The starting design was an 84-residue helical minibinder, modelled against an L,D-transpeptidase family protein from Nitratireductor sp.

Target sequence: MRSLLVSVLISFTLSCSAIARDIWVTPPDPVTLVRVIKSQRILELWRGDERIRTYVISLGRNPVGPKSREGDSRTPEGRYFLDFRKSDSVAYKAFHISYPTPAQRAAARAAGESAGGSIMIHGQWDGYGWLGWLMQNYDWTNGCIGLANRDIDEMWDMIGWNTPVEILP

Starting design: SEKEEVKEKAIPLAMRALRGEITKEQLADMVSRLVYSNLPLSEARDFLFETMMKIARFIVLVEKKGVAKTDEEREKLLREMLYQ

This is the structural model for those sequences.
Amino acid sequence: MRSLLVSVLISFTLSCSAIARDIWVTPPDPVTLVRVIKSQRILELWRGDERIRTYVISLGRNPVGPKSREGDSRTPEGRYFLDFRKSDSVAYKAFHISYPTPAQRAAARAAGESAGGSIMIHGQWDGYGWLGWLMQNYDWTNGCIGLANRDIDEMWDMIGWNTPVEILP
Amino acid sequence: SEKEEVKEKAIPLAMRALRGEITKEQLADMVSRLVYSNLPLSEARDFLFETMMKIARFIVLVEKKGVAKTDEEREKLLREMLYQ
Repeated sequence: MRSLLVSVLISFTLSCSAIARDIWVTPPDPVTLVRVIKSQRILELWRGDERIRTYVISLGRNPVGPKSREGDSRTPEGRYFLDFRKSDSVAYKAFHISYPTPAQRAAARAAGESAGGSIMIHGQWDGYGWLGWLMQNYDWTNGCIGLANRDIDEMWDMIGWNTPVEILP
Repeated sequence: SEKEEVKEKAIPLAMRALRGEITKEQLADMVSRLVYSNLPLSEARDFLFETMMKIARFIVLVEKKGVAKTDEEREKLLREMLYQ
């Protein structure tokens, strides 16, 4: 039973644009793959063949199935890249996921819709950090991937520009 | 109803947190105890989440957005949000 509570939260999470993008320096010995497993609500960090971290995540409010249009509250599936990040996000810190691909954009346009965008891996909305323990048990985003602030802080120091992201069902 | 009773008891707790009389962590603990003491387990978890997210939004509106200036306005706003 998902309530309209999640839709009320949308009004606090609008991320704004490009001037806020960080200069992004790739750390030594960086993570080589970020893998999200939607059905397990986990995000893994891989360095080569070694899984070095596993985090609990929250998804969009309609978590089953791939994102296909703006407003569907689904978290994308497929292969992407973390192509920029923001340290001054309204959701604490954020990595941008390169959704939609050109193919996804074209498919949405053929259906008369926008594919959407601005899908991030991010922390908790400003003022909500004290509820991280509760929020981790629910899919509260509009399609983004939500982490506890302490987890995204750790990721921040390990992830380089354009790191691959694989988002599985 | 039990849900209405929890909402009514949560209002003064949220106001105390806004005034700095209790911490937000204490607020969450107190509301959690109200919910689990008054509702069956099958309803409690989702009701707690819904209630706490509304309270958190209320606190953000007051503290970050400057919505509602007086205690009376704040209580009215929170009550409206909790009963939606």

Every structure and binding outcome described here was computed, and none was measured.

The binder's third helix lay along a largely aromatic and hydrophobic stretch of the target. At one end, binder R45 and D46 hydrogen-bonded to target Y138. In the middle, binder F49, M52 and M53 together covered the target's helical residues W130, L131, L134 and M135. Farther along, binder A56 and V60 met target Y128, and binder K64 formed a salt bridge with target D126. From the second helix, binder K24, L27 and A28 joined I59 of the third around target W130.

Each trial changed the working design, meaning the best binder found up to that point. I59L, applied to the starting binder, yielded a tighter predicted binder. Both side chains rested against target W130, but leucine branches farther from the backbone and generally suits a helix better, which may have improved the fit. Binder F49 also gained a contact with target M135. I59L was carried forward.

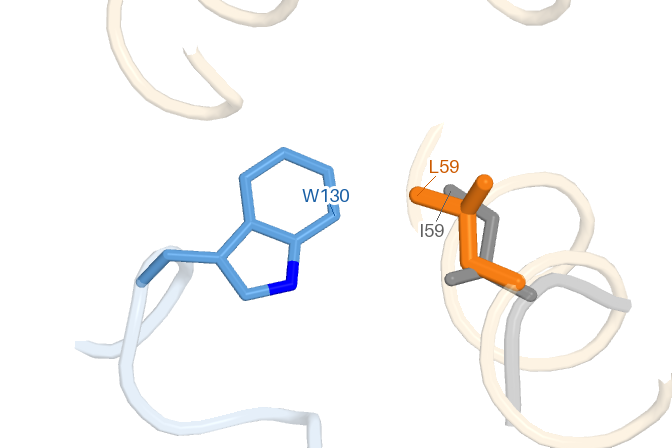
I59L beside target W130, with the old side chain gray, the new one orange and the target blue. Only one of the repeated predictions is pictured each time, with dashes for its possible hydrogen bonds; the description keeps to bonds found in a majority of the models.

In the A28I+S32Y+R57I variant, predicted binding was far weaker than in the working design. Binder A28 had sat against target W130, while S32 and R57 had only grazed target W133 and Y128, respectively. The variant could not be placed reliably on the target. Two larger side chains on the second helix may have crowded the tryptophans, but no replacement could be blamed individually.

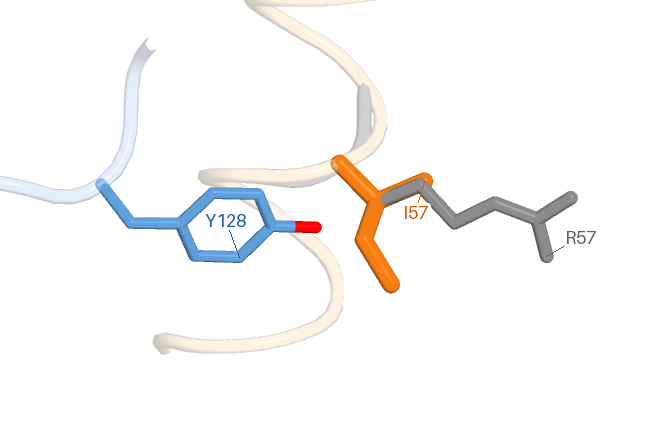
R57I near target Y128, with the variant superimposed on the earlier design's pose.

In terms of predicted binding, M52E was a large step backward. The methionine had nestled among target W130, L131 and L134, and with glutamate no convincing bound arrangement emerged. Burying a carboxylate among nonpolar groups strips away its water without supplying a compensating partner, a likely reason for the loss.

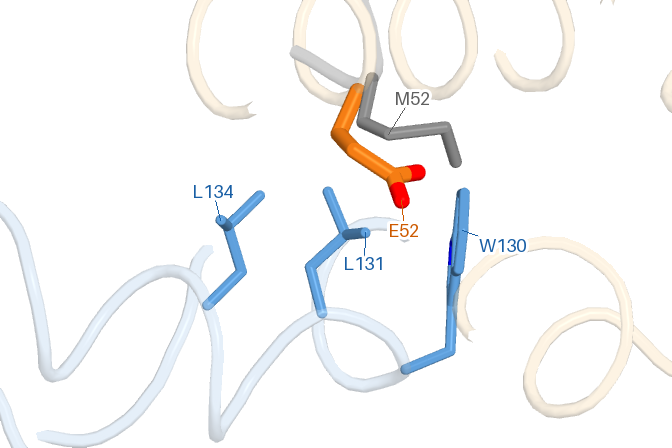
M52E among target W130, L131 and L134.

Once P12V+A28L+R45K was made, the modelled interaction stayed about as strong as in the working design. Binder position 12, on the first helix, had no lasting target contact in either form. L28 reached beyond target W130 to L131, W133 and L134. K45 exchanged arginine's backbone hydrogen bond with target Y138 for packing on that residue and a hydrogen bond to the backbone of target N137. Binder S32, F49 and M53 also picked up target W133, W140 and W125, respectively. The broader contact brought no predicted advantage, and the set was not kept.

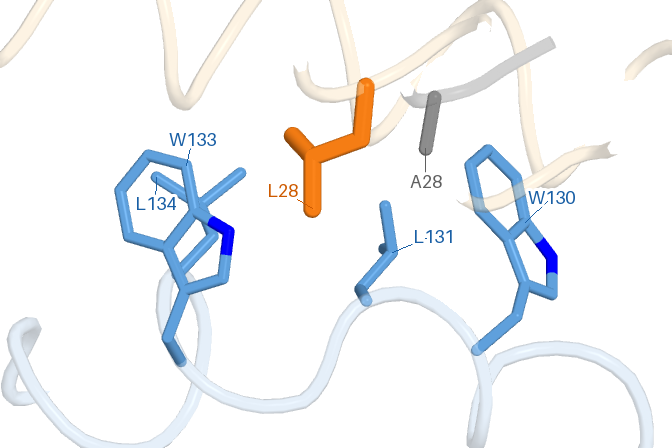
A28L with target W130, L131, W133 and L134.

R45K alone yielded a binder predicted to grip the target more firmly than the working design. Here lysine retained the backbone hydrogen bond with target Y138 and added packing against target N137 and Y138. Its slimmer tip may fit this edge of the site better while preserving the positive charge. The result also suggested that the other replacements in the previous trial had masked its benefit. R45K joined I59L in the working design.

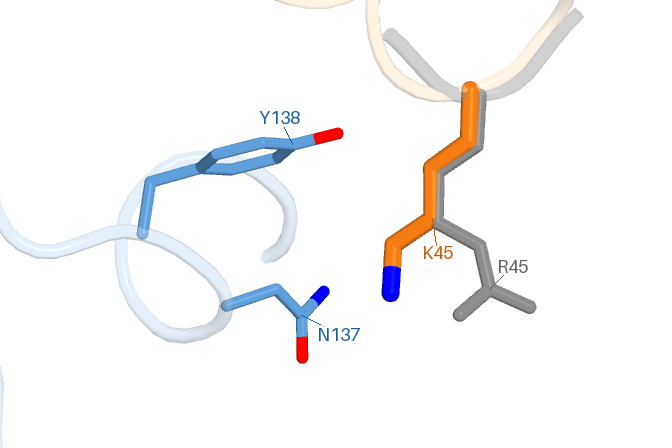
R45K beside target N137 and Y138.

In the L48F+F49M+V60I variant, computed recognition of the target was far poorer. Along the third helix, L48 had touched target L134, F49 had spanned target L134, M135 and Y138, and V60 had met target G127 and Y128. All three positions stayed hydrophobic, yet no dependable complex was predicted. Shape therefore seemed to matter too, although the trial did not reveal at which position.

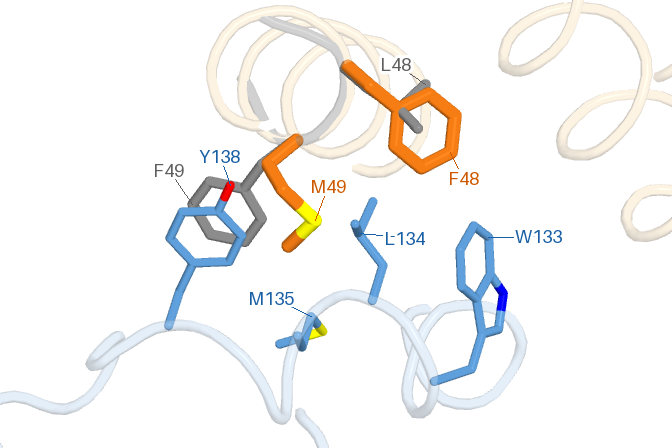
F49M and L48F near target W133, L134, M135 and Y138, overlaid on the earlier design's pose.

E25D, applied to the working design, yielded a binder of roughly equivalent predicted affinity. On the second helix, glutamate and aspartate alike only brushed target W130. Shortening a peripheral side chain while keeping its charge apparently changed little, and E25 stayed.

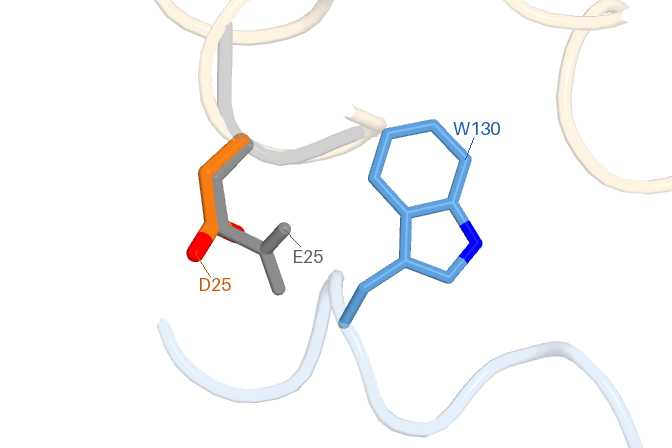
E25D near target W130, with the old binder superimposed on the new pose.

In the D46F variant, the association with the target was predicted to be weaker. Aspartate had held target Y138 through hydrogen bonds, including one involving backbone, whereas phenylalanine scarcely reached it. Neighbouring binder K45 also lost its packing on target N137. In this setting, the ring seemed to give up polar contacts without finding packing in return.

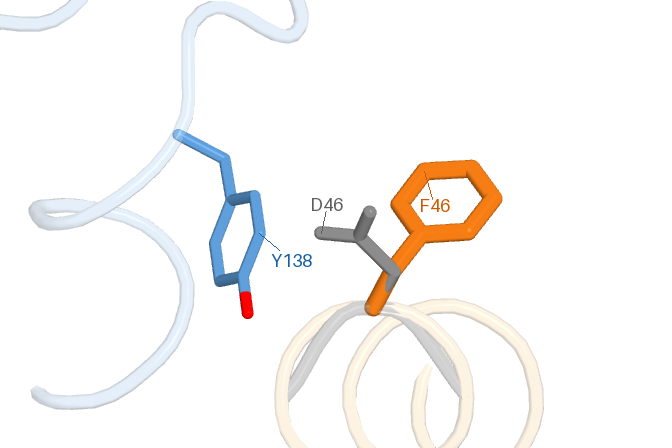
D46F beside target Y138, with the old binder overlaid on the new pose.

For modelled binding, M53V was a major setback. Methionine had reached from the middle of the third helix to target Y128 and M135. Valine showed a backbone hydrogen bond with target Y128 but lost the packing on both residues. A short, branched side chain probably could not fill the space that the long, flexible one had occupied.

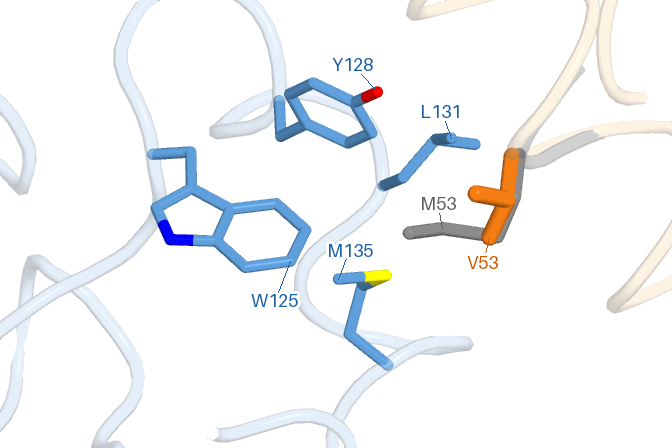
M53V with target W125, Y128, L131 and M135.

Once D46E was made, the predicted interaction was undermined. The charge was unchanged, but the hydrogen bonds with target Y138 gave way to a glancing contact, and binder K45 again lost target N137. Hydrogen bonds depend on distance and angle, so one extra methylene may have been enough to spoil the arrangement.

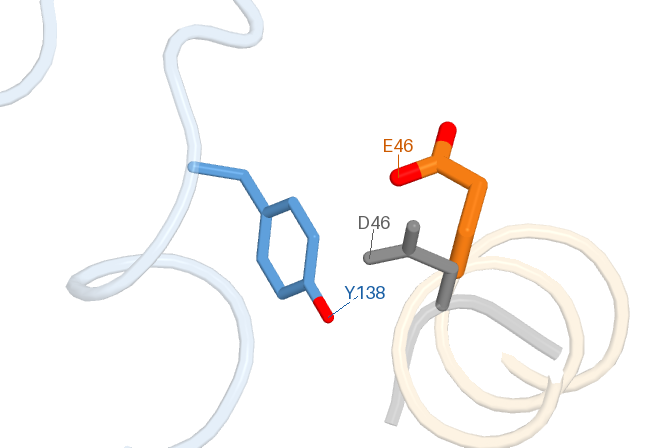
D46E beside target Y138.

L59K yielded a binder expected to hold the target far less firmly than the working design. Lysine still lay against target W130, but binder A28 no longer did. Its carbon chain could partly imitate leucine, while its charged end presumably disturbed the hydrophobic cluster around the tryptophan. Keeping a contact was thus no guarantee of keeping its value.

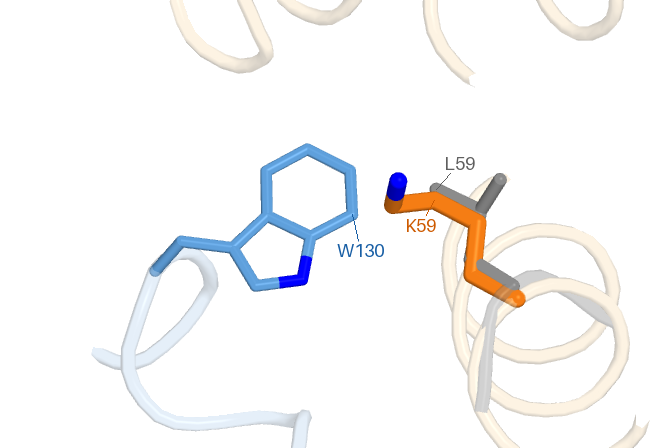
L59K beside target W130, with the old binder superimposed on the new pose.

In the M53D variant, predicted recognition was much poorer than in the working design. Where methionine had packed against target Y128 and M135, aspartate left the binder without a trustworthy placement. Like valine, it probably lacked the necessary reach, and it also brought a charge into a largely nonpolar patch.

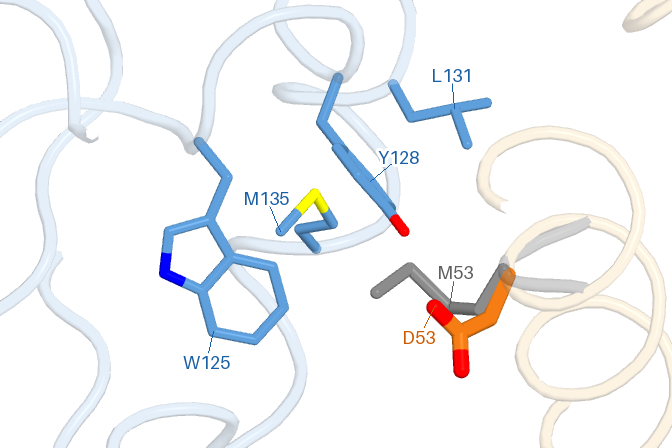
M53D near target W125, Y128, L131 and M135, overlaid on the earlier design's pose.

M52Q, applied to the working design, yielded a looser predicted binder. Glutamine kept contact with target L131 and L134 but lost W130. Binder K45 also let go of target N137, and binder D46 lost its backbone hydrogen bond with target Y138. The penalty was smaller than with glutamate, consistent with a hydrophobic site that tolerates a neutral amide poorly and a charge even less.

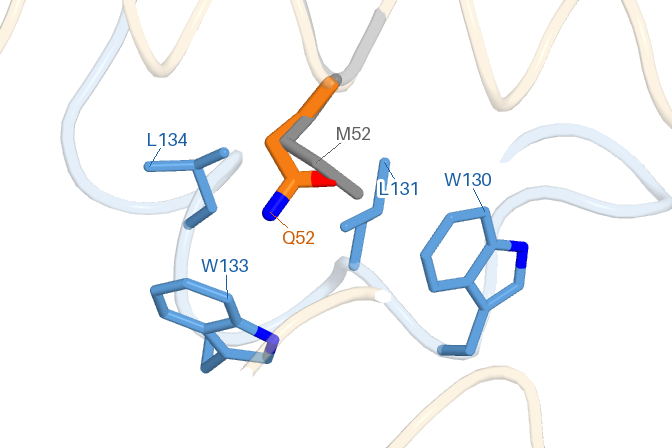
M52Q with target W130, L131, W133 and L134, the old binder overlaid on the new pose.

In the K24W+L48Y+F49Y variant, computed binding was far weaker. K24 had flanked target W130, L48 had met target L134, and F49 had covered target L134, M135 and Y138. No reliable binding mode remained to inspect. Extra bulk or buried hydroxyl groups could have been responsible. Both trials that altered binder positions 48 and 49 had fared badly, but neither isolated them.

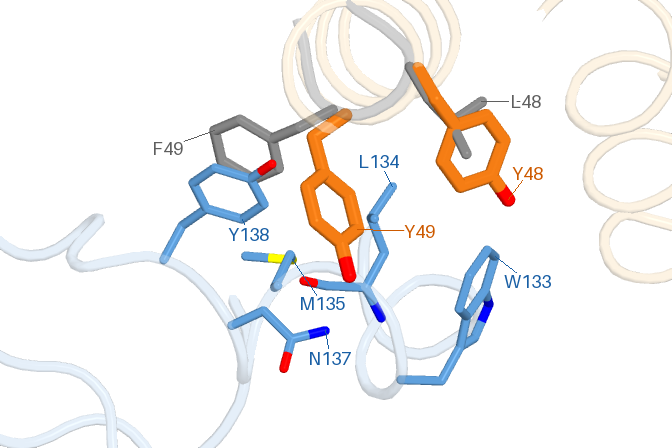
F49Y and L48Y near target W133, L134, M135, N137 and Y138, superimposed on the earlier design's pose.

In terms of predicted binding, K64N was a step backward. Lysine had both packed against target D126 and paired with its charge. The shorter, neutral asparagine hardly touched it, so the missing salt bridge was the likeliest cause. At the opposite end of the interface, binder K45 also lost target N137.

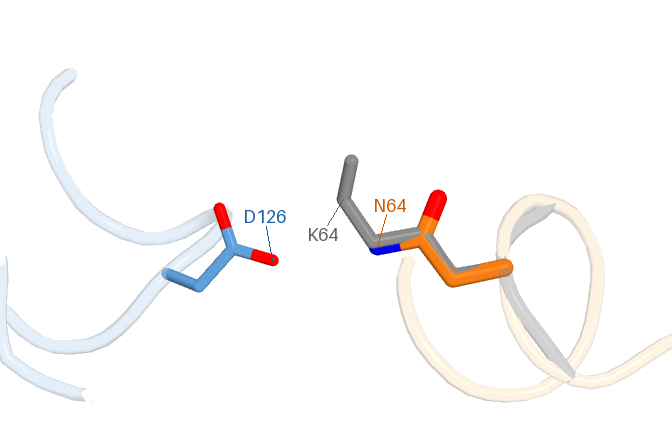
K64N beside target D126, with the old binder overlaid on the new pose.

Once A28L+S32K+D46F was made, the modelled interaction was strengthened. L28 rested on target W130 as alanine had, and K32 made no persistent contact where serine had skimmed target W133. F46 now packed against target Y138 and retained a backbone hydrogen bond with it. Binder A56 gained target L131, while K45 lost its backbone hydrogen bond with target Y138 and F49 lost target L134. D46F had been unfavorable alone, and A28L had appeared in a neutral set, so the gain seemed to depend on context. Perhaps the second-helix changes shifted the binder enough for the two aromatic rings to meet. All three replacements were carried forward.

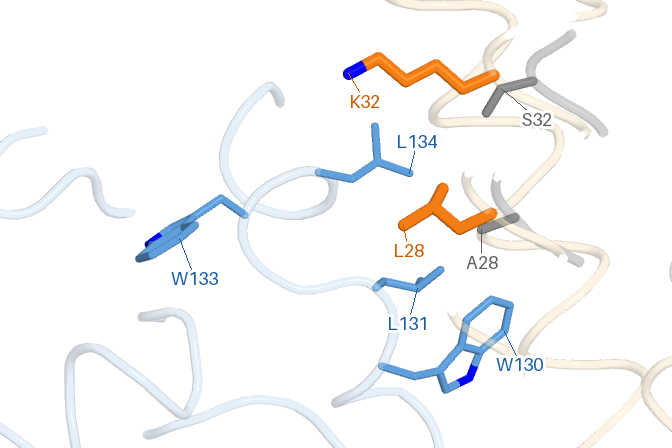
A28L and S32K with target W130, L131, W133 and L134.

F46E yielded a binder predicted to grip far less firmly than this new working design. Glutamate made only faint contact with target Y138, losing both the packing and the backbone hydrogen bond. Binder F49 and A56 lost target M135 and L131, respectively, although K32 gained target W133. This single replacement suggested that the phenylalanine had become valuable in its new surroundings.

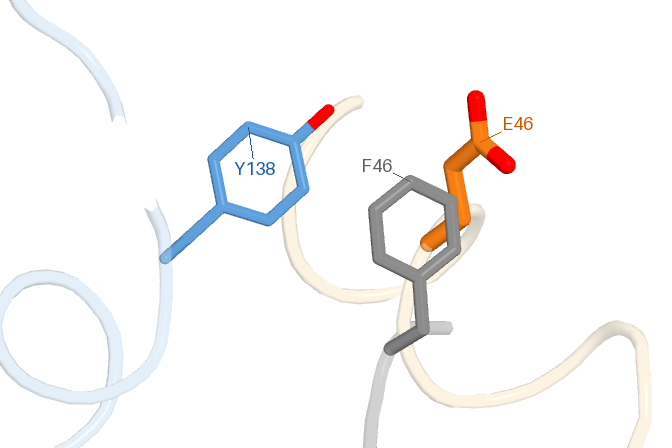
F46E beside target Y138.

In the K45R+F46E+R57S variant, modelled recognition was far poorer than in the working design. R45 traded packing on target N137 and Y138 for a hydrogen bond to the N137 backbone, and E46 again only grazed target Y138. S57 hydrogen-bonded to target Y128, which arginine had merely brushed. Binder K32 gained target W133, and F49 exchanged target M135 for L134. F46E alone had caused a large loss, so it could account for this one, leaving the effects of its companions unresolved.

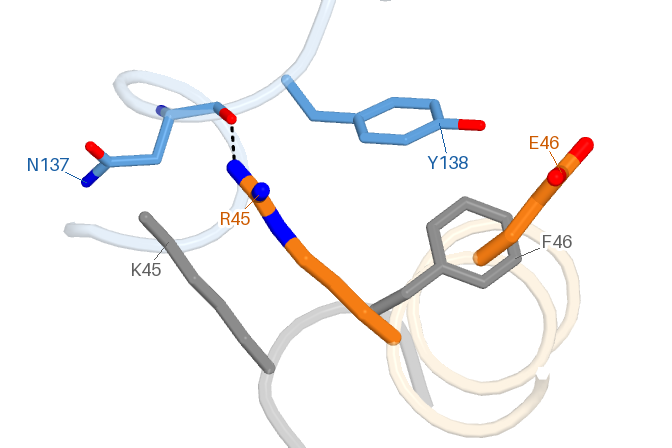
K45R and F46E beside target N137 and Y138.

The best design overall carried A28L+S32K+R45K+D46F+I59L. It was predicted to bind far better than the starting design, with a confidently modelled interface.

Final design: SEKEEVKEKAIPLAMRALRGEITKEQLLDMVKRLVYSNLPLSEAKFFLFETMMKIARFLVLVEKKGVAKTDEEREKLLREMLYQ

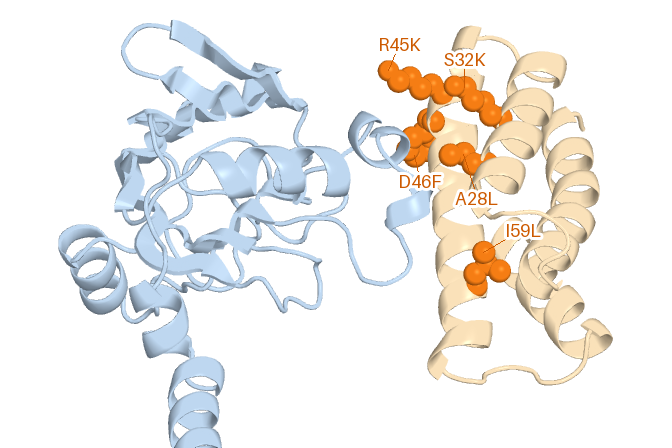
The whole final complex, with the target pale blue, the binder pale orange and the side chains that differ from the start as orange spheres.

For this target, the predictions favored a closely fitted hydrophobic face with a lysine at each end. At its center, binder positions 52 and 53 needed long, flexible, nonpolar side chains, with M52 covering target W130, L131 and L134, and M53 reaching target Y128 and M135. Leucine was preferred at binder position 59, where it joined K24, L27 and L28 around target W130. At the ends, binder K45 lay along target N137 and Y138, and binder K64 paired with target D126. Binder position 46 did best when it engaged target Y138, through aspartate in the earlier setting or through phenylalanine when accompanied by L28 and K32.

The predictions disfavored polar or acidic residues at binder position 52, short ones at 53, lysine at 59, glutamate at 46 and loss of the salt bridge at 64. They also supported keeping binder L48, F49 and V60, though that evidence came only from combined replacements.